Sequence changes in an antibody Fv against a bacterial DUF4406 domain-containing protein

The target is a bacterial DUF4406 domain-containing protein: MGGCKIKERIYISGAITGTFDYIDRFAKAQKRLEEQGYSVINPVSVNSAMPNDTSYEEYMEMAFTMLGMCGSIYMLSGWEKSCGANREYGYALAKDKIIIMEEAE

The starting Fv, with heavy (HC) and light (LC) chains each numbered sequentially: VH: EVQLVESGGGLVQPGGSLRLSCAASGFTSRFAIIHWVRQAPGKGLEWVSAISLFGDLTYYADSVKGRFTISRDNSKNTLYLQMNSLRAEDTAVYYCARYALVSPTTYLIEYVWGQGTLVTVSS VL: DIQMTQSPSSLSASVGDRVTITCQASQDIRDYLNWYQQKPGKAPKLLIYDATRLQTGVPSRFSGSGSGTDFTFTISSLQPEDIATYYCQQSDGYPRTFGQGTKVEIK

Structure prediction before any mutation:
């Protein structure tokens, strides 16, 4: 019999600044990953509670803390054009996180 | 719950200017996509403009490009539309619309429209 | 620009009837399609987003289906309060574009 099953924790990374579709893209990714059995950290959801004067670098500090809690990172398609997502990708490489790429449509 | 209130509409002569405001009340996050949409009397809906999270990306319908400027003040939860060089065909009710994820624990997406503000461009 | 062709332009149906409205996009918009209800003198109200997802607080008699270029909006049992004009709107690209609208009346 299995004992308590611990879900793999996964961080969603992708373009937010300079886009108009990130709310939908992150929400759909979260639902899909949860259906696959992941425990998801979605930075759009978490960051939505922050004060409106939160800086870009403060969001990045939070992002690295959240990503540090995860064994995996999920890279939304188009992430290559995002400075924030590239920083998260570099962190994930340096910390040997499991990197999963969204298939391009 | 989020509520949006547009203001700044009125009667203006062709070639004139108006500044529309859209104030958000209730709990609001700057993690929102905010749009201006207009509706000429008796006509369908026409998208006008959108602005990204930090205002670093703006988009305009061709019919208003170069004449309208969208901006946002996240500290006041307020969206603006500066309308210059107004024409008779700009006569419409102007709505703002806000699209945002409202909870970190749910997938609820809030898509809220204001009640609109009438702009009449007439000599 | 992505053109949205909506049909019919108007319809009349009896209370309890199933109502179907279609919307066709000029290119593949995946599932990025919204349906709005607008009652006379009121702002539009979102009913369906991402082609099939029901907005919070919207009665379950409203539904949407489709993906790619062909989309359908359905009212399973028309009610008197459903008298309105209905619009589809693509959210895949900019500029955002709307269908021409469908006026729904009770006969």

All structures and binding effects described here are computed predictions rather than measurements.

The first variant, HC p.Leu53Phe and p.Tyr99Gln with LC p.Tyr32Phe, ranks lower than the starting design, which remains the parent. Neither can be placed reliably on the target, so contacts cannot explain the effect of these changes in CDR-H2, CDR-H3 and CDR-L1.

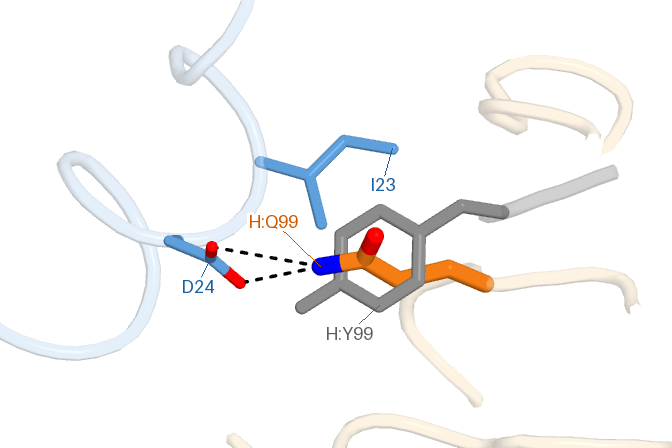
HC p.Tyr99Gln with target Ile23 and Asp24, showing the old side chain in gray, the new one in orange and target residues in blue. These views use one predicted model apiece and draw its polar contacts as dashes; the text follows the consensus of the predictions, so the two can differ.

HC p.Ser52Asn is predicted to stabilize the complex greatly and is carried forward. Whereas the parent has no dependable pose, the new CDR-H2 asparagine hydrogen-bonds to the backbone of target Thr19 and rests against target Phe20. Its amide probably reaches this loop better than the shorter serine can.

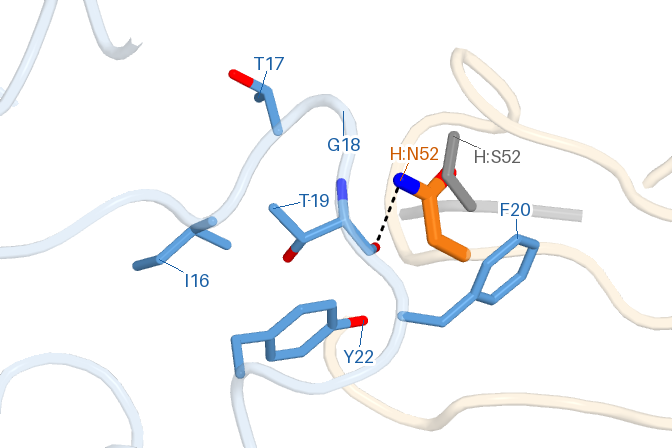
HC p.Ser52Asn beside target Ile16 to Phe20 and Tyr22.

With HC p.Asn52Ser, p.Ala100Arg and p.Ser103Gly plus LC p.Arg30Ser, computed binding goes down sharply. The restored serine loses target Thr19 and Phe20, and LC Ser30 loses the salt bridge to target Glu105. In CDR-H3, a faint contact with target Ile23 gives way to one with Ser45. New LC salt bridges to target Lys31 do not compensate. Given the preceding result, the reversion is the likeliest cause.

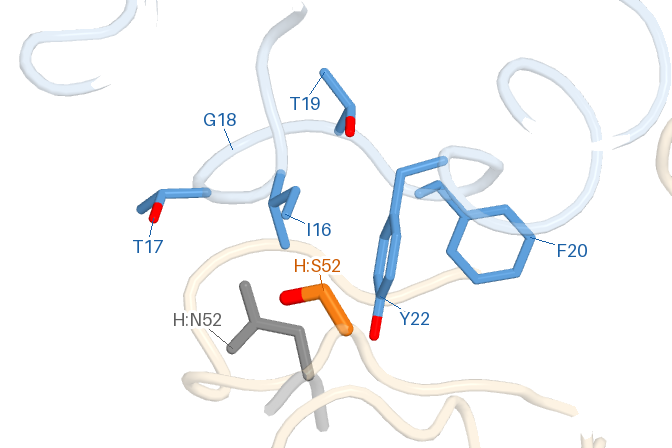
HC p.Asn52Ser beside target Ile16 to Phe20 and Tyr22.

Combining HC p.Phe31Trp, p.Asp56Arg and p.Leu57Ala makes the modelled interaction much weaker. In CDR-H1, tryptophan adds packing on target Ile16 and Val44 and a hydrogen bond to target Tyr59, but neighbouring HC Ser29 and Arg30 lose hydrogen bonds. In CDR-H2, arginine gives up the aspartate's hold on target Thr17 and Gly18, and alanine no longer reaches Thr19. These losses may outweigh the larger ring's gains.

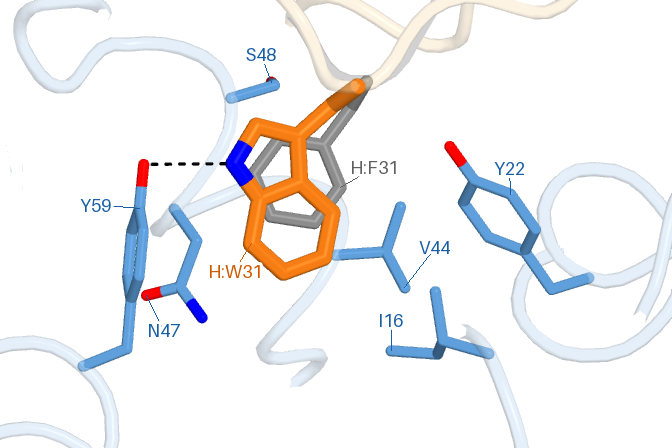
HC p.Phe31Trp among target Ile16, Tyr22, Val44, Asn47, Ser48 and Tyr59.

A variant with HC p.Gly55Asp and LC p.Arg30Ser and p.Thr52Asp ranks higher and becomes the parent. Unlike the glycine, HC Asp55 packs against target Thr17 and hydrogen-bonds to the Gly18 backbone, while HC Asn52 gains a bond to the target Ile16 backbone. LC position 52 stays out of contact, and LC Ser30 forfeits the salt bridge to target Glu105. A closer CDR-H2 fit plausibly explains the gain, although no change is isolated.

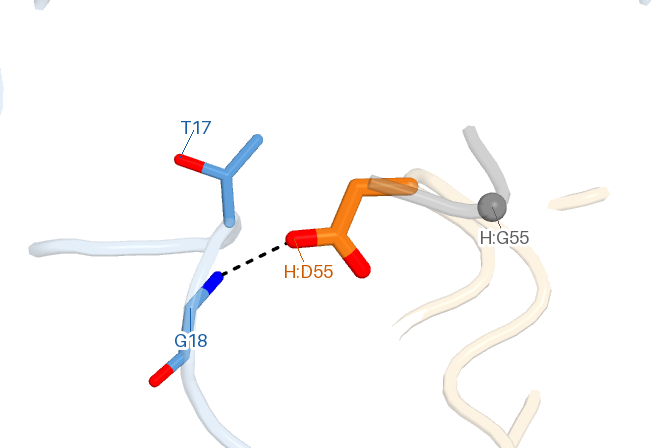
HC p.Gly55Asp with target Thr17 and Gly18.

HC p.Pro104Gly leaves computed binding about the same and is not kept. The CDR-H3 proline lies against target Ser45, whereas glycine makes no lasting contact, suggesting that this packing contributes little.

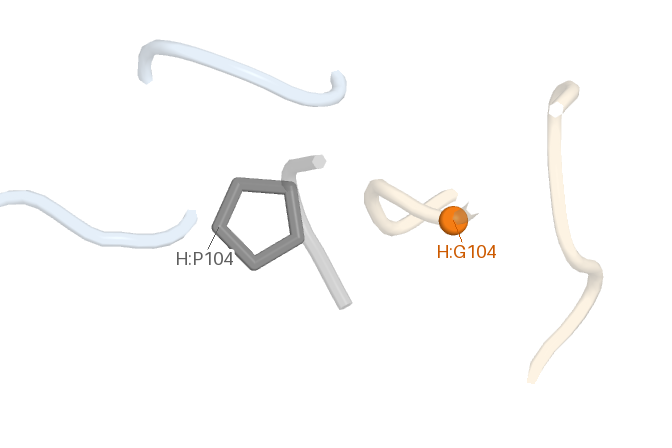
HC p.Pro104Gly, with the old binder overlaid on the new pose and no target residue near enough to draw.

Together, HC p.Ser29Arg and p.Leu57Ile and LC p.Tyr32Phe and p.Asp50Thr are predicted to destabilize the complex. HC Arg29 adds a bond to the target Ala49 backbone, and LC Phe32 adds packing on target Arg25. However, HC Ile57 loses target Gly18, HC Phe31 loses target Ile16, and LC position 50 no longer grazes target Lys31. Looser packing on the target's Ile16 to Phe20 loop may be responsible.

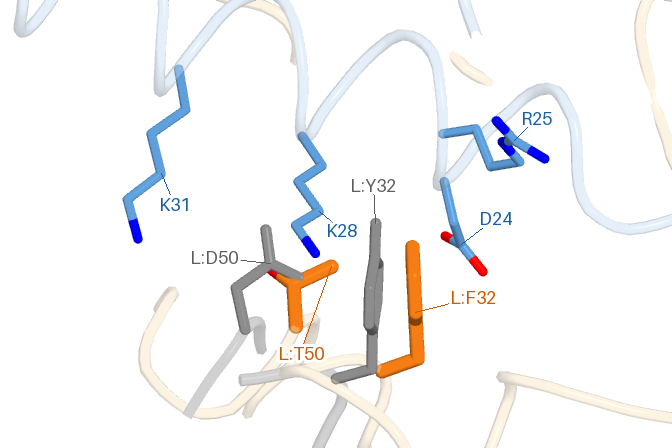
LC p.Tyr32Phe and p.Asp50Thr with target Asp24, Arg25, Lys28 and Lys31.

HC p.Phe54Ala ranks about level with the parent, which is retained. The CDR-H2 phenylalanine packs against target Ile16, Thr17 and Tyr59, while alanine only brushes Ile16 and Tyr22. Despite its contacts, the ring appears dispensable.

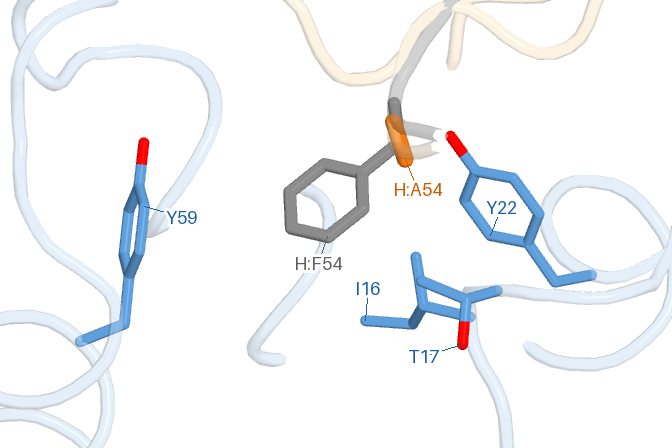
HC p.Phe54Ala with target Ile16, Thr17, Tyr22 and Tyr59.

With HC p.Phe54Ile, p.Ser103Gly and p.Pro104Gly, the modelled interaction is essentially unchanged, and the parent stays. Of the ring's partners, isoleucine keeps only target Ile16. The glycines skim the target helix at Ser45, and HC Leu101 gains packing on target Ala27. All three positions seem to tolerate smaller residues.

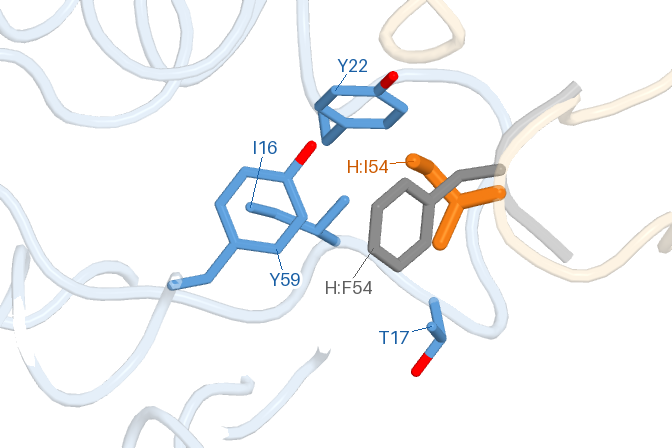
HC p.Phe54Ile with target Ile16, Thr17, Tyr22 and Tyr59.

After HC p.Arg30Asn, p.Asp55Ser and p.Pro104Ser, computed binding goes down steeply. HC Asn30 keeps hydrogen bonds to target Asn52 but loses the arginine's packing there and its bond to the target Thr54 backbone. HC Ser55 loses the bond to target Gly18, and HC Ser104 scarcely meets target Ser45. LC bonds to target Phe20 and Lys28 also disappear. Since removing the proline alone is neutral, the shorter side chains at HC 30 and 55 are the more probable causes.

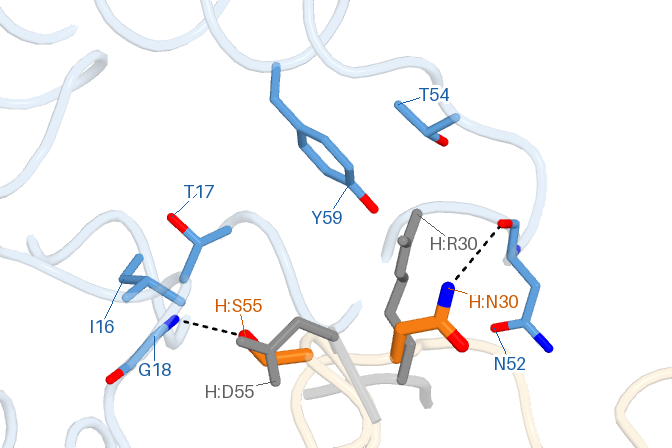
HC p.Arg30Asn and p.Asp55Ser with target Thr17, Gly18, Asn52 and Thr54.

HC p.Thr28Leu, p.Ala32Ser, p.Ser103Gly and p.Pro104Gly make the modelled interaction stronger, and all four pass into the new parent. HC Leu28 preserves a backbone hydrogen bond to target Asn52, while HC Ser32 loses the alanine's backbone bond to target Tyr22. The glycines make little or no contact. Nearby, HC Phe27 now packs against target Asn52, and HC Leu101 trades target Ser45 for Phe26 and Ala27. The benefit may therefore come indirectly from loop adjustment, and no single change can be credited.

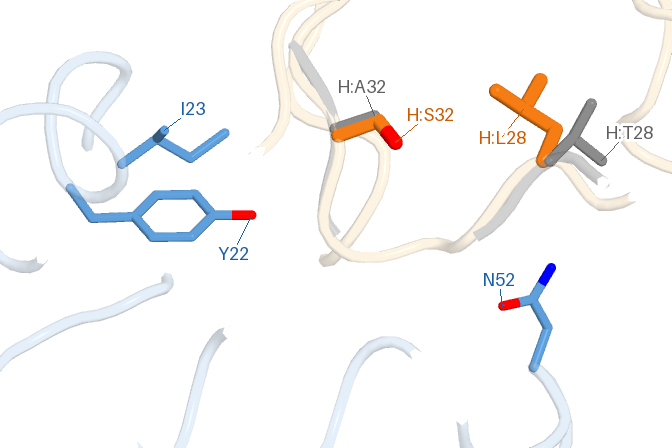
HC p.Ala32Ser and p.Thr28Leu with target Tyr22, Ile23 and Asn52.

The variant carrying HC p.Ser29Thr, p.Ser32His and p.Tyr99Phe ranks far lower. HC Tyr99 packs on target Ile23 and Asp24 and hydrogen-bonds to Asp24, but phenylalanine, lacking the hydroxyl, holds neither residue. HC Thr29 loses the bond to the target Ser48 backbone, and HC His32 only grazes target Ile23. The lost hydrogen bonds offer a reasonable explanation, though their effects cannot be separated.

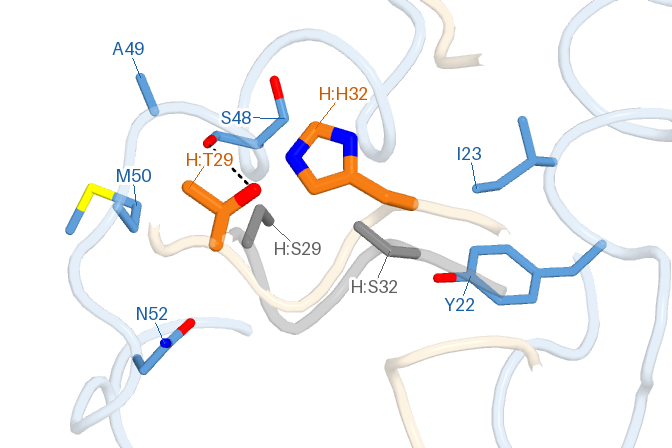
HC p.Ser29Thr and p.Ser32His with target Tyr22, Ile23, Ser48, Met50 and Asn52.

HC p.Phe31Leu and p.Tyr99His with LC p.Tyr32Trp have little effect on predicted stability and are not adopted. Histidine retains the tyrosine's packing and its bond to target Asp24, supporting the inference that HC 99 benefits from a polar ring. HC Leu31 still packs on target Ile16, Asn47 and Ser48, exchanging target Tyr59 for Tyr22. LC Trp32 keeps target Asp24 and Lys28 and adds Arg25.

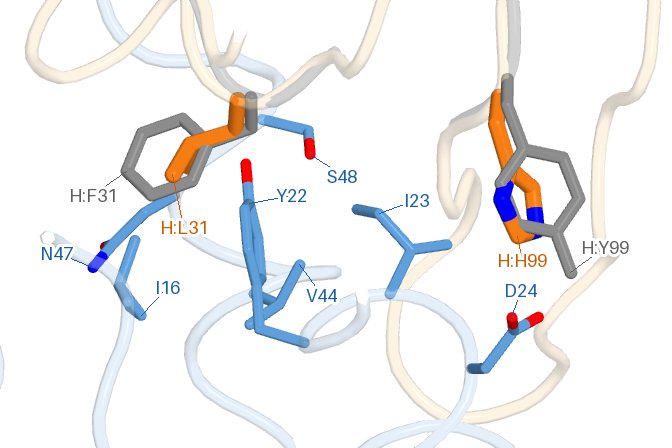
HC p.Phe31Leu and p.Tyr99His with target Ile16, Tyr22, Ile23, Asp24, Asn47 and Ser48.

HC p.Phe27Ile, p.Leu28Tyr and p.Ala50Phe with LC p.Tyr32Glu are predicted to destabilize the complex severely. LC Glu32 replaces aromatic packing on target Asp24 and Lys28 with a salt bridge to Lys28, possibly at the cost of repulsion from Asp24. HC Ile27 nearly loses target Asn52, although HC Tyr28 keeps the backbone bond to it. HC Phe50 still meets target Phe20, but HC Ile33 no longer does, which suggests crowding.

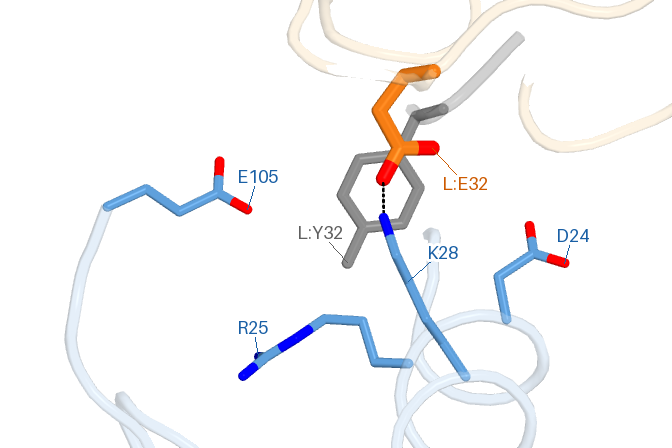
LC p.Tyr32Glu with target Asp24, Arg25, Lys28 and Glu105.

With HC p.Ser29Gln and p.Tyr59Trp and LC p.Tyr94Met, computed binding goes down, and the parent stands. HC Gln29 and LC Met94 pack on target Ser48 and Phe20, respectively, but no longer hydrogen-bond to their backbones. HC Trp59 keeps target Phe20 and adds Thr19, while HC Asn52 and Leu57 lose their packing on Phe20. Added bulk seems a poor substitute for these contacts.

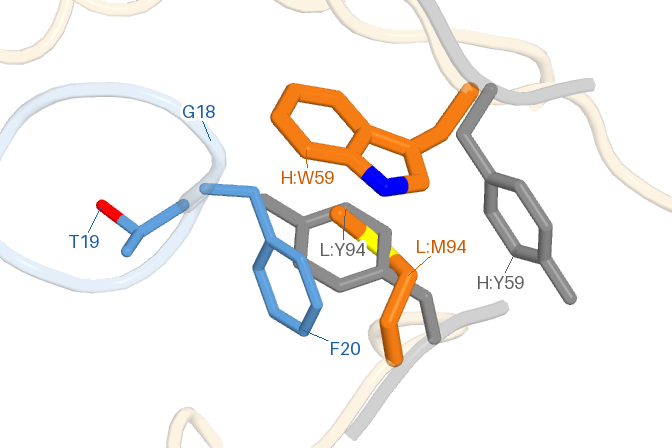
HC p.Tyr59Trp and LC p.Tyr94Met with target Gly18, Thr19 and Phe20.

The best design overall carries HC p.Thr28Leu, p.Ala32Ser, p.Ser52Asn, p.Gly55Asp, p.Ser103Gly and p.Pro104Gly, with LC p.Arg30Ser and p.Thr52Asp. It ranks far higher than the start and has a confidently predicted interface: VH: EVQLVESGGGLVQPGGSLRLSCAASGFLSRFSIIHWVRQAPGKGLEWVSAINLFDDLTYYADSVKGRFTISRDNSKNTLYLQMNSLRAEDTAVYYCARYALVGGTTYLIEYVWGQGTLVTVSS VL: DIQMTQSPSSLSASVGDRVTITCQASQDISDYLNWYQQKPGKAPKLLIYDADRLQTGVPSRFSGSGSGTDFTFTISSLQPEDIATYYCQQSDGYPRTFGQGTKVEIK

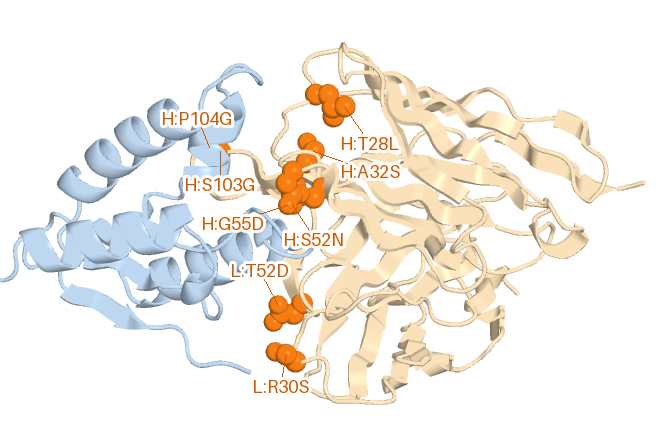
The whole final complex, with the target in pale blue, the binder in pale orange and side chains that differ from the start as orange spheres.

The predictions favor a binder that hydrogen-bonds to the backbone of the target's Ile16 to Phe20 loop. Asparagine at HC 52 has the clearest support, followed by aspartate at HC 55. Around them, HC Ile33, Ala50, Leu57 and Tyr59 and LC Tyr94 pack against target Phe20. In CDR-H1, the favored residues are a small Ser29 bonding to target Ser48, a long Arg30 reaching target Asn52 and Thr54, and phenylalanine or leucine at position 31. The target helix bearing Asp24 suits a hydrogen-bonding ring at HC 99 and an aromatic residue at LC 32, with LC Arg96 pairing with target Asp24 and LC Asp31 with target Lys28 and Arg32.

HC positions 54, 103 and 104 appear tolerant. The predictions argue against serine at HC 52 and, less certainly because the changes come in groups, against replacing HC Ser29, shortening HC 30 or 55, removing the polar group at HC 99, crowding target Phe20, or placing an acid at LC 32.